The target is a YlxR family protein from Cyanophyceae.

Target sequence: MKPQHRRCLSCRKVAPKNEFWRIVRVYPSRQIQLDQGMGRSAYLCPQASCLQAARQKNRLGRALKAPVPDAVYEQLLARLVHSV

Starting nanobody, numbered sequentially along the chain: DVQLVESGGGLVQAGGSLRVSCAASGRTSSLHYMGWFRQAPGKEREFVAAIHLLLGITYYADSVKGRFTISRDSAKNTVYLQMNSLKPEDTAVYYCAATREVGPGVHLSQEQYGYWGQGTQVTVSS

Structure prediction before any mutation:
Amino acid sequence: MKPQHRRCLSCRKVAPKNEFWRIVRVYPSRQIQLDQGMGRSAYLCPQASCLQAARQKNRLGRALKAPVPDAVYEQLLARLVHSV
Amino acid sequence: DVQLVESGGGLVQAGGSLRVSCAASGRTSSLHYMGWFRQAPGKEREFVAAIHLLLGITYYADSVKGRFTISRDSAKNTVYLQMNSLKPEDTAVYYCAATREVGPGVHLSQEQYGYWGQGTQVTVSS
């Protein structure tokens, strides 16, 4: 995979990392936050189908090896609703 | 543009069960939460339960956790509230509500809900 490229956790699309939402388990607190922070990370396409699939299969929790609060999914969906 | 129709209210004895339904019609494709609020005589209307129609996340007020279950039939745009182990303090008018808003805490904020049903009476006798 090219440098600075990542893969969507749900649909497996490979693209430059700035095309994705980044979800971070921050070191050392292990709290989940969006976009910024140092730690284990997962990436999702900014679209409802990829977010829904990630929630249904707990893909973020598995990838980050930590519970992901439901509020995180709501915050990401709000980006799509409010960006239009 | 969205109509909500409740059904299934009634009289039930304490310890009993009841299921209420809310059918949504009209421009429903951009609804995010559907849920239930209730208002007992002399009290403010309070949140009971909600479900996010896309994400499937469910939410419950502490007073009903473990007793009430919210679910949906996505094919029919219908939301159900299964109420088990009913108590006299559950007596209230139960209102179905829906919103196009999404975000943390939106589900429990009645001010965020733009669409409301007429309500259905649930009476729990001791």
């Amino acid at each position: 995979m090219k440098p600075q490229h990542r893969r969507c956790l749900s649909c497996r699309k490979v693209a430059p990392k700035n095309e994705f939402w980044r979800i971070v388990r921050v070191y050392p607190s292990r709290q989940i936050q969006l976009d910024q922070g140092m730690g284990r990370s997962a990436y999702l396409c900014p679209q409802a189908s990829c977010l829904q699939a990630a929630r249904q299969k707990n893909r973020l929790g598995r990838a980050l090896k930590a519970p992901v609060p439901d509020a995180v999914y709501e915050q990401l969906l709000a980006r799509l609703v409010h960006s239009v | 543009d969205v109509q909500l129709v409740e059904s299934g209210g009634g009289l039930v004895q304490a310890g009993g069960s009841l299921r209420v339904s809310c059918a949504a019609s009209g421009r429903t494709s951009s609804l995010h939460y559907m849920g239930w609020f209730r208002q007992a005589p002399g009290k403010e209307r309070e949140f009971v339960a909600a479900i996010h129609l896309l994400l499937g996340i469910t939410y419950y007020a502490d007073s009903v956790k473990g007793r009430f279950t919210i679910s949906r039939d996505s094919a029919k745009n219908t939301v159900y509230l299964q109420m088990n182990s009913l108590k006299p303090e559950d007596t209230a008018v139960y209102y179905c509500a829906a919103t196009r808003e999404v975000g943390p805490g939106v589900h429990l904020s009645q001010e965020q809900y733009g669409y409301w049903g007429q309500g259905t009476q649930v009476t729990v006798s001791s």

Every structure and binding effect described here is computed rather than measured.

## Variant 1: H52V

We begin in the binder's CDR2 with H52V, replacing a histidine that only grazes target L77. This substitution is predicted to strengthen binding greatly, and the variant becomes the parent, the design we build on. Valine itself just brushes target E74 and L77, but other contacts shift: binder L54, for example, trades target L77 for A48. Perhaps the smaller residue lets the loop settle better.

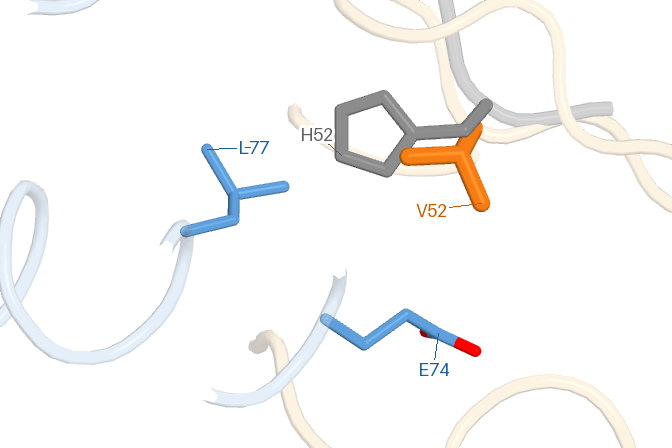
H52V beside target E74 and L77, with the old side chain gray, the new one orange and target residues blue. Each close-up shows one of several predicted models, with close polar atoms joined by dashes; some don't hold up in repeat predictions, and the text doesn't count them.

## Variant 2: L54W

L54W enlarges a CDR2 leucine that rests against target A48 and Q52. Binding is predicted to weaken sharply. Tryptophan keeps the A48 contact and the backbone hydrogen bond to Q52 but loses the packing against Q52, suggesting that the broad ring fits poorly.

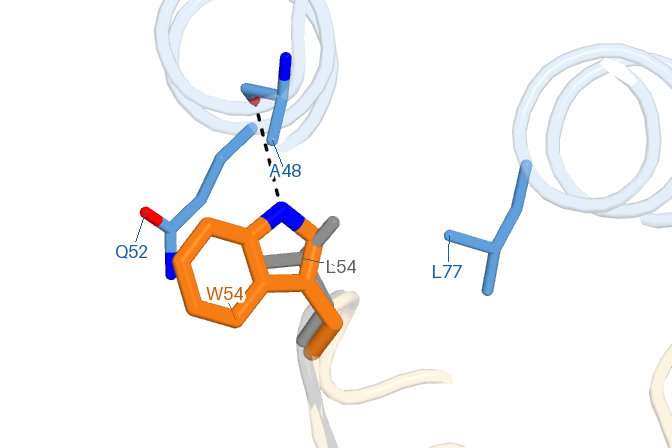
L54W with target A48, Q52 and L77.

## Variant 3: H32Y/I57Y

H32Y/I57Y changes H32 in CDR1, which touches target V81, and I57 in CDR2, which lies against target R55, D70 and Y73. The pair is predicted to diminish binding greatly. No reliable bound structure emerges, so crowding by either ring is only a guess.

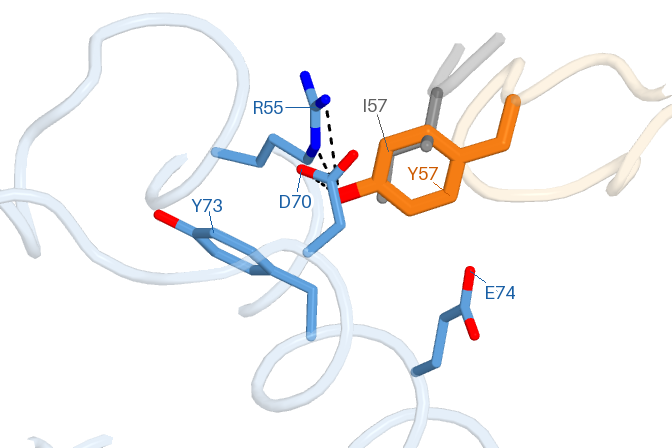
I57Y with target R55, D70, Y73 and E74.

## Variant 4: I57E

Now I57E puts an acid in place of that isoleucine, beside target R55, D70 and Y73. It is predicted to weaken binding severely. The binder's placement is uncertain, but losing nonpolar packing and approaching the negative D70 may outweigh any attraction to R55.

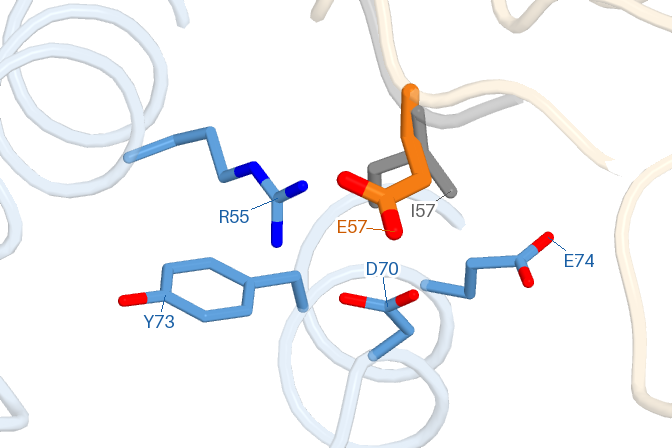
I57E overlaid on the parent's pose, near target R55, D70 and Y73.

## Variant 5: L54I/Y59Q

L54I/Y59Q alters the leucine on target A48 and Q52, plus a CDR2 tyrosine that leans on and hydrogen-bonds to target E74. Together they are predicted to diminish binding. Both positions keep their hydrogen bonds, but isoleucine shifts its packing to target L77 and glutamine no longer packs against E74. Hydrogen bonds alone seem insufficient.

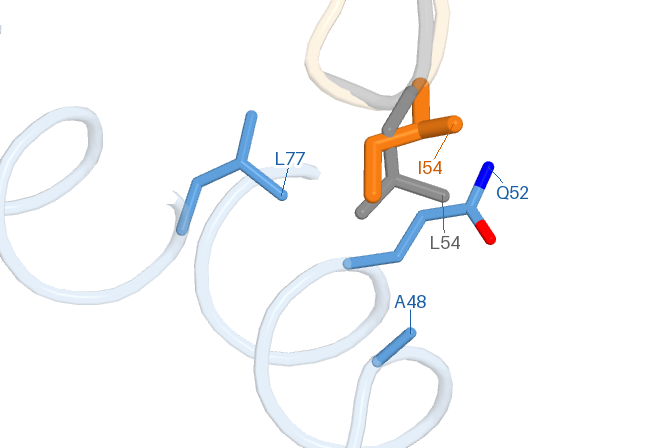
L54I with target A48, Q52 and L77.

## Variant 6: L55Y

Binder L55 nestles among target L51, R55, Y73 and L77. Making it aromatic with L55Y is predicted to weaken binding greatly. We have no trustworthy pose, though this largely nonpolar pocket may be too tight for tyrosine.

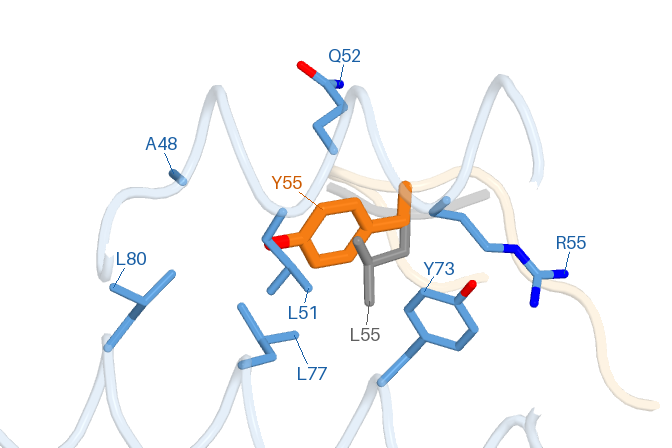
L55Y overlaid on the parent's pose, among target L51, R55, Y73 and L77.

## Variant 7: I57H/V102M

I57H/V102M replaces the isoleucine on target R55, D70 and Y73, and a CDR3 valine on target L77, A78 and V81. Binding is predicted to diminish steeply. The complex cannot be modelled with confidence; either substitution might spoil the fit of a compact, branched side chain.

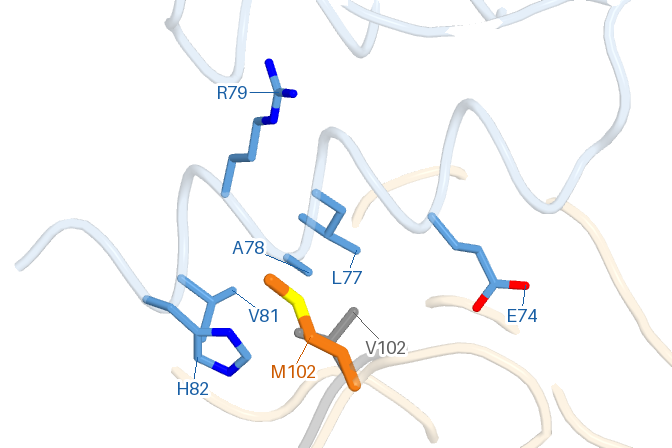
V102M overlaid on the parent's pose, near target L77, A78 and V81.

## Variant 8: S109R/Q112L

S109R/Q112L changes two CDR3 residues that make no lasting contact with the target. The pair is predicted to boost binding, and both join H52V in the parent. Neither new side chain engages the target, but binder P104 now meets target A71, E74 and Q75. An indirect effect on the loop is plausible, from either substitution or both.

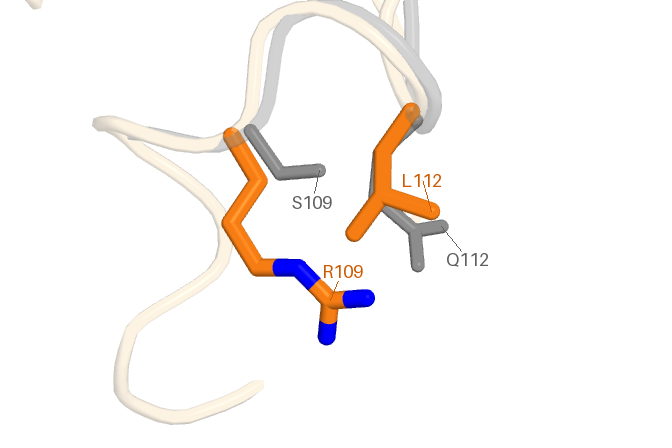
S109R/Q112L, with no target residue close enough to draw.

## Variant 9: L108S

L108S makes a CDR3 leucine, also without a steady target partner, small and polar. Predicted binding is essentially unchanged, so we keep the parent. Serine finds no partner either, which may explain the indifference.

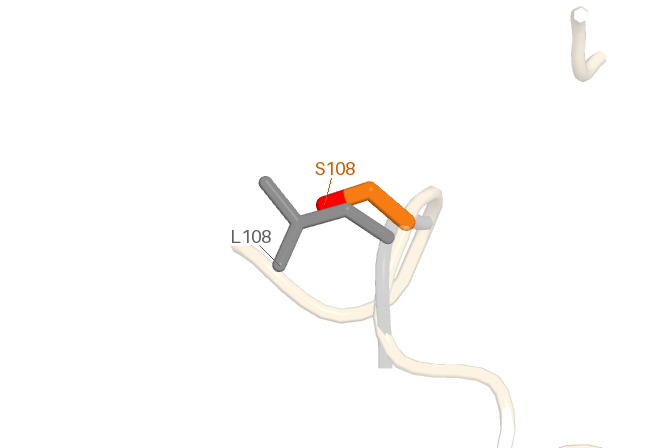
L108S, with no target residue near enough to show.

## Variant 10: Y33F/V102N

Y33F/V102N removes the CDR1 hydroxyl that hydrogen-bonds to target E74 and replaces the valine on target L77, A78 and V81. This is predicted to weaken binding markedly. Phenylalanine lets go of E74, asparagine retains only V81, and binder P104 loses its contacts. Binder L55 gains a backbone hydrogen bond to target R55, apparently too little to compensate.

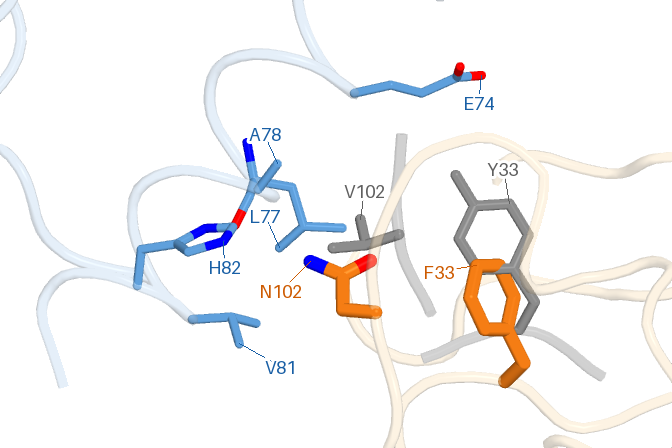
Y33F/V102N with target E74, L77, A78 and V81.

## Variant 11: Y59R/G103P

Y59R/G103P swaps the tyrosine that packs and hydrogen-bonds with target E74, and a CDR3 glycine that skims the same glutamate. The combination is predicted to diminish binding. Arginine forms a salt bridge with E74 but lacks the ring's packing, and proline makes no stable contact. Lost packing or a constrained loop could be responsible.

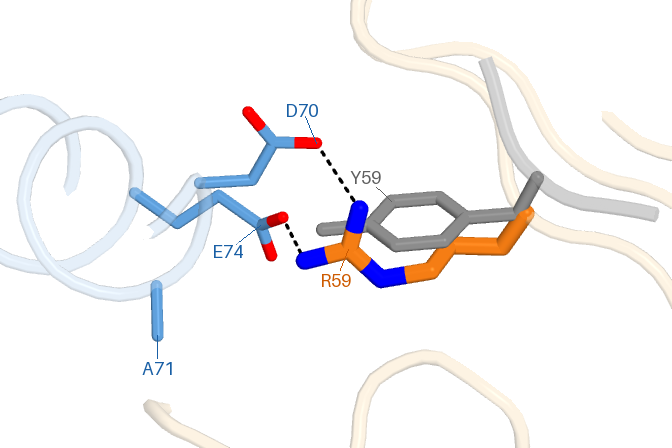
Y59R with target D70, A71 and E74.

## Variant 12: H32N/V102R

With H32N/V102R we change the histidine on target V81 and the valine on target L77, A78 and V81. Binding is predicted to weaken. Arginine lies along target L77, A78 and L80 and hydrogen-bonds to the L77 backbone, while asparagine disengages. Neither now covers V81, which may be the cost.

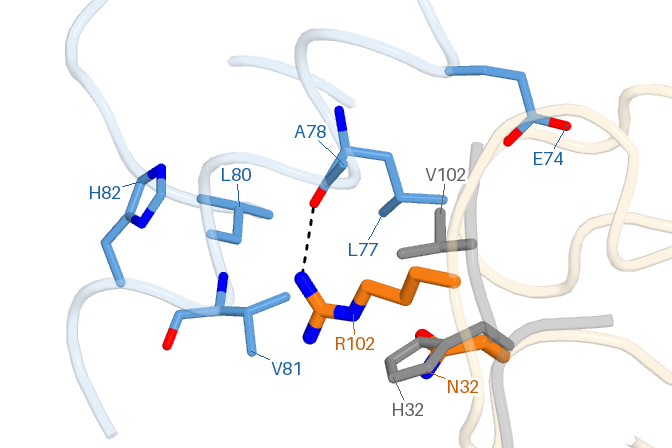
H32N/V102R with target L77, A78, L80 and V81.

## Variant 13: G103I

G103I gives a branched side chain to the glycine that skims target E74. It is predicted to strengthen binding, and we carry it forward. Isoleucine has no steady target contact, and binder P104 loses target A71, E74 and Q75, so the contacts do not explain the gain. Reduced loop flexibility is one possibility.

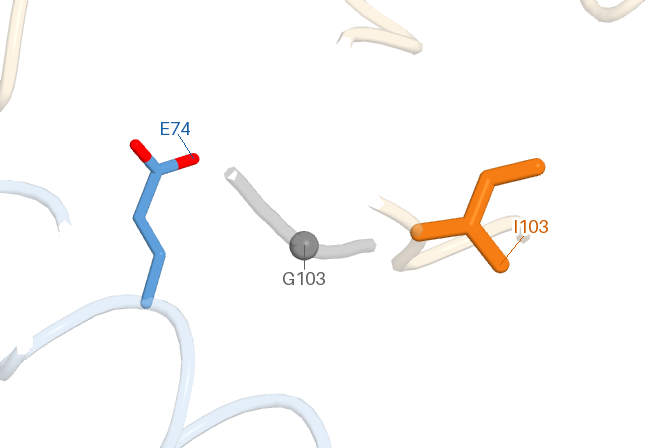
G103I with target E74.

## Variant 14: H32L

H32L puts leucine in place of the histidine against target V81. This substitution is predicted to diminish binding. Leucine still touches V81, so the contacts offer no clear reason; histidine's shape or polarity may matter.

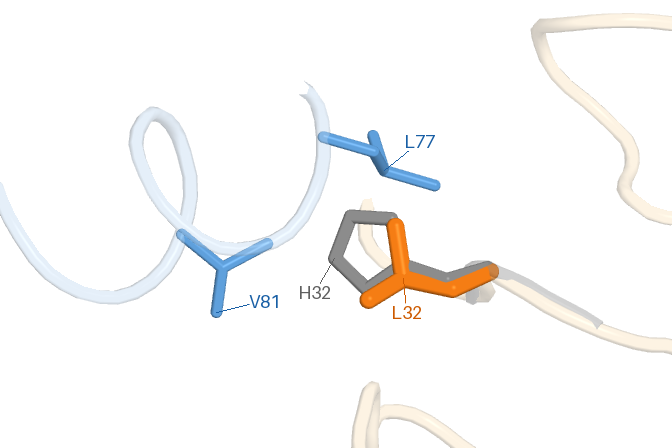
H32L with target L77 and V81.

## Variant 15: H32Y/V102T

H32Y/V102T again alters the histidine on target V81 and the valine on target L77, A78 and V81. These substitutions are predicted to weaken binding. All those contacts survive, and tyrosine adds L77. Threonine's hydroxyl may suit the nonpolar patch poorly, or tyrosine may be too bulky.

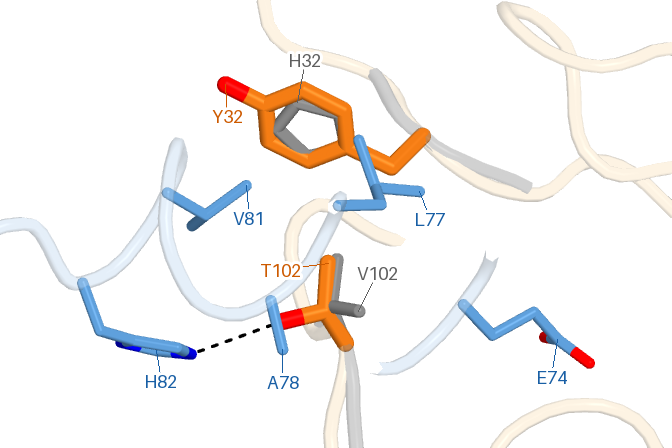
H32Y/V102T with target L77, A78 and V81.

## Variant 16: H32N/Y33K

H32N/Y33K replaces CDR1 neighbors, the first touching target V81 and the second hydrogen-bonding to target E74. Binding is predicted to diminish. Lysine forms a salt bridge with E74, while asparagine merely brushes target L77 and V81. Again, a charge pair seems unable to offset what the two substitutions give up.

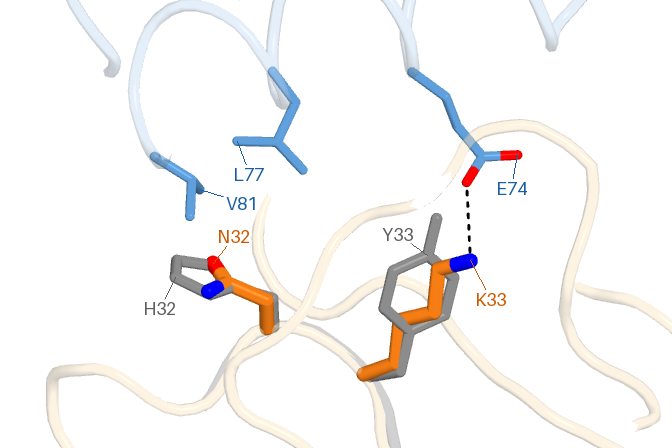
H32N/Y33K with target E74, L77 and V81.

## Variant 17: L55Q/Y59R

L55Q/Y59R changes the leucine among target L51, R55, Y73 and L77, and the tyrosine on target E74. The pair is predicted to weaken binding greatly. No dependable pose is found, but burying a polar amide in the leucine's pocket would probably be costly, and arginine may contribute.

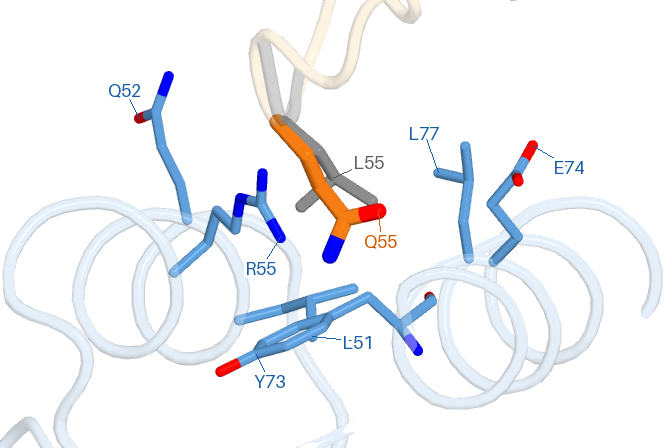
L55Q overlaid on the parent's pose, among target L51, R55, Y73 and L77.

## What this target wants

The best design is H52V/G103I/S109R/Q112L, predicted to bind far more strongly than the starting nanobody.

Final sequence: DVQLVESGGGLVQAGGSLRVSCAASGRTSSLHYMGWFRQAPGKEREFVAAIVLLLGITYYADSVKGRFTISRDSAKNTVYLQMNSLKPEDTAVYYCAATREVIPGVHLRQELYGYWGQGTQVTVSS

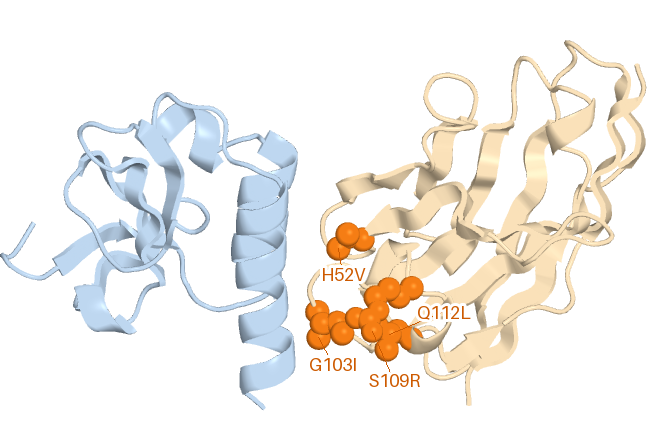
The final complex, with the target pale blue, the binder pale orange and side chains that differ from the start as orange spheres.

The predictions favor branched, nonpolar binder side chains against the target's helices: L54 on target A48 and Q52, L55 among target L51, R55, Y73 and L77, I57 on target R55 and D70, and V102 on target L77, A78 and V81. Binder L54 and L55 add backbone hydrogen bonds to target Q52 and R55. The predictions also favor keeping binder H32 against target V81, and both Y33 and Y59 hydrogen-bonded to target E74.

They disfavor bulkier or more polar residues at those nonpolar positions, and trading the tyrosines for salt bridges, though much of that evidence comes from paired substitutions. The predicted gains come from positions that hardly touch the target, with the main contact residues left in place.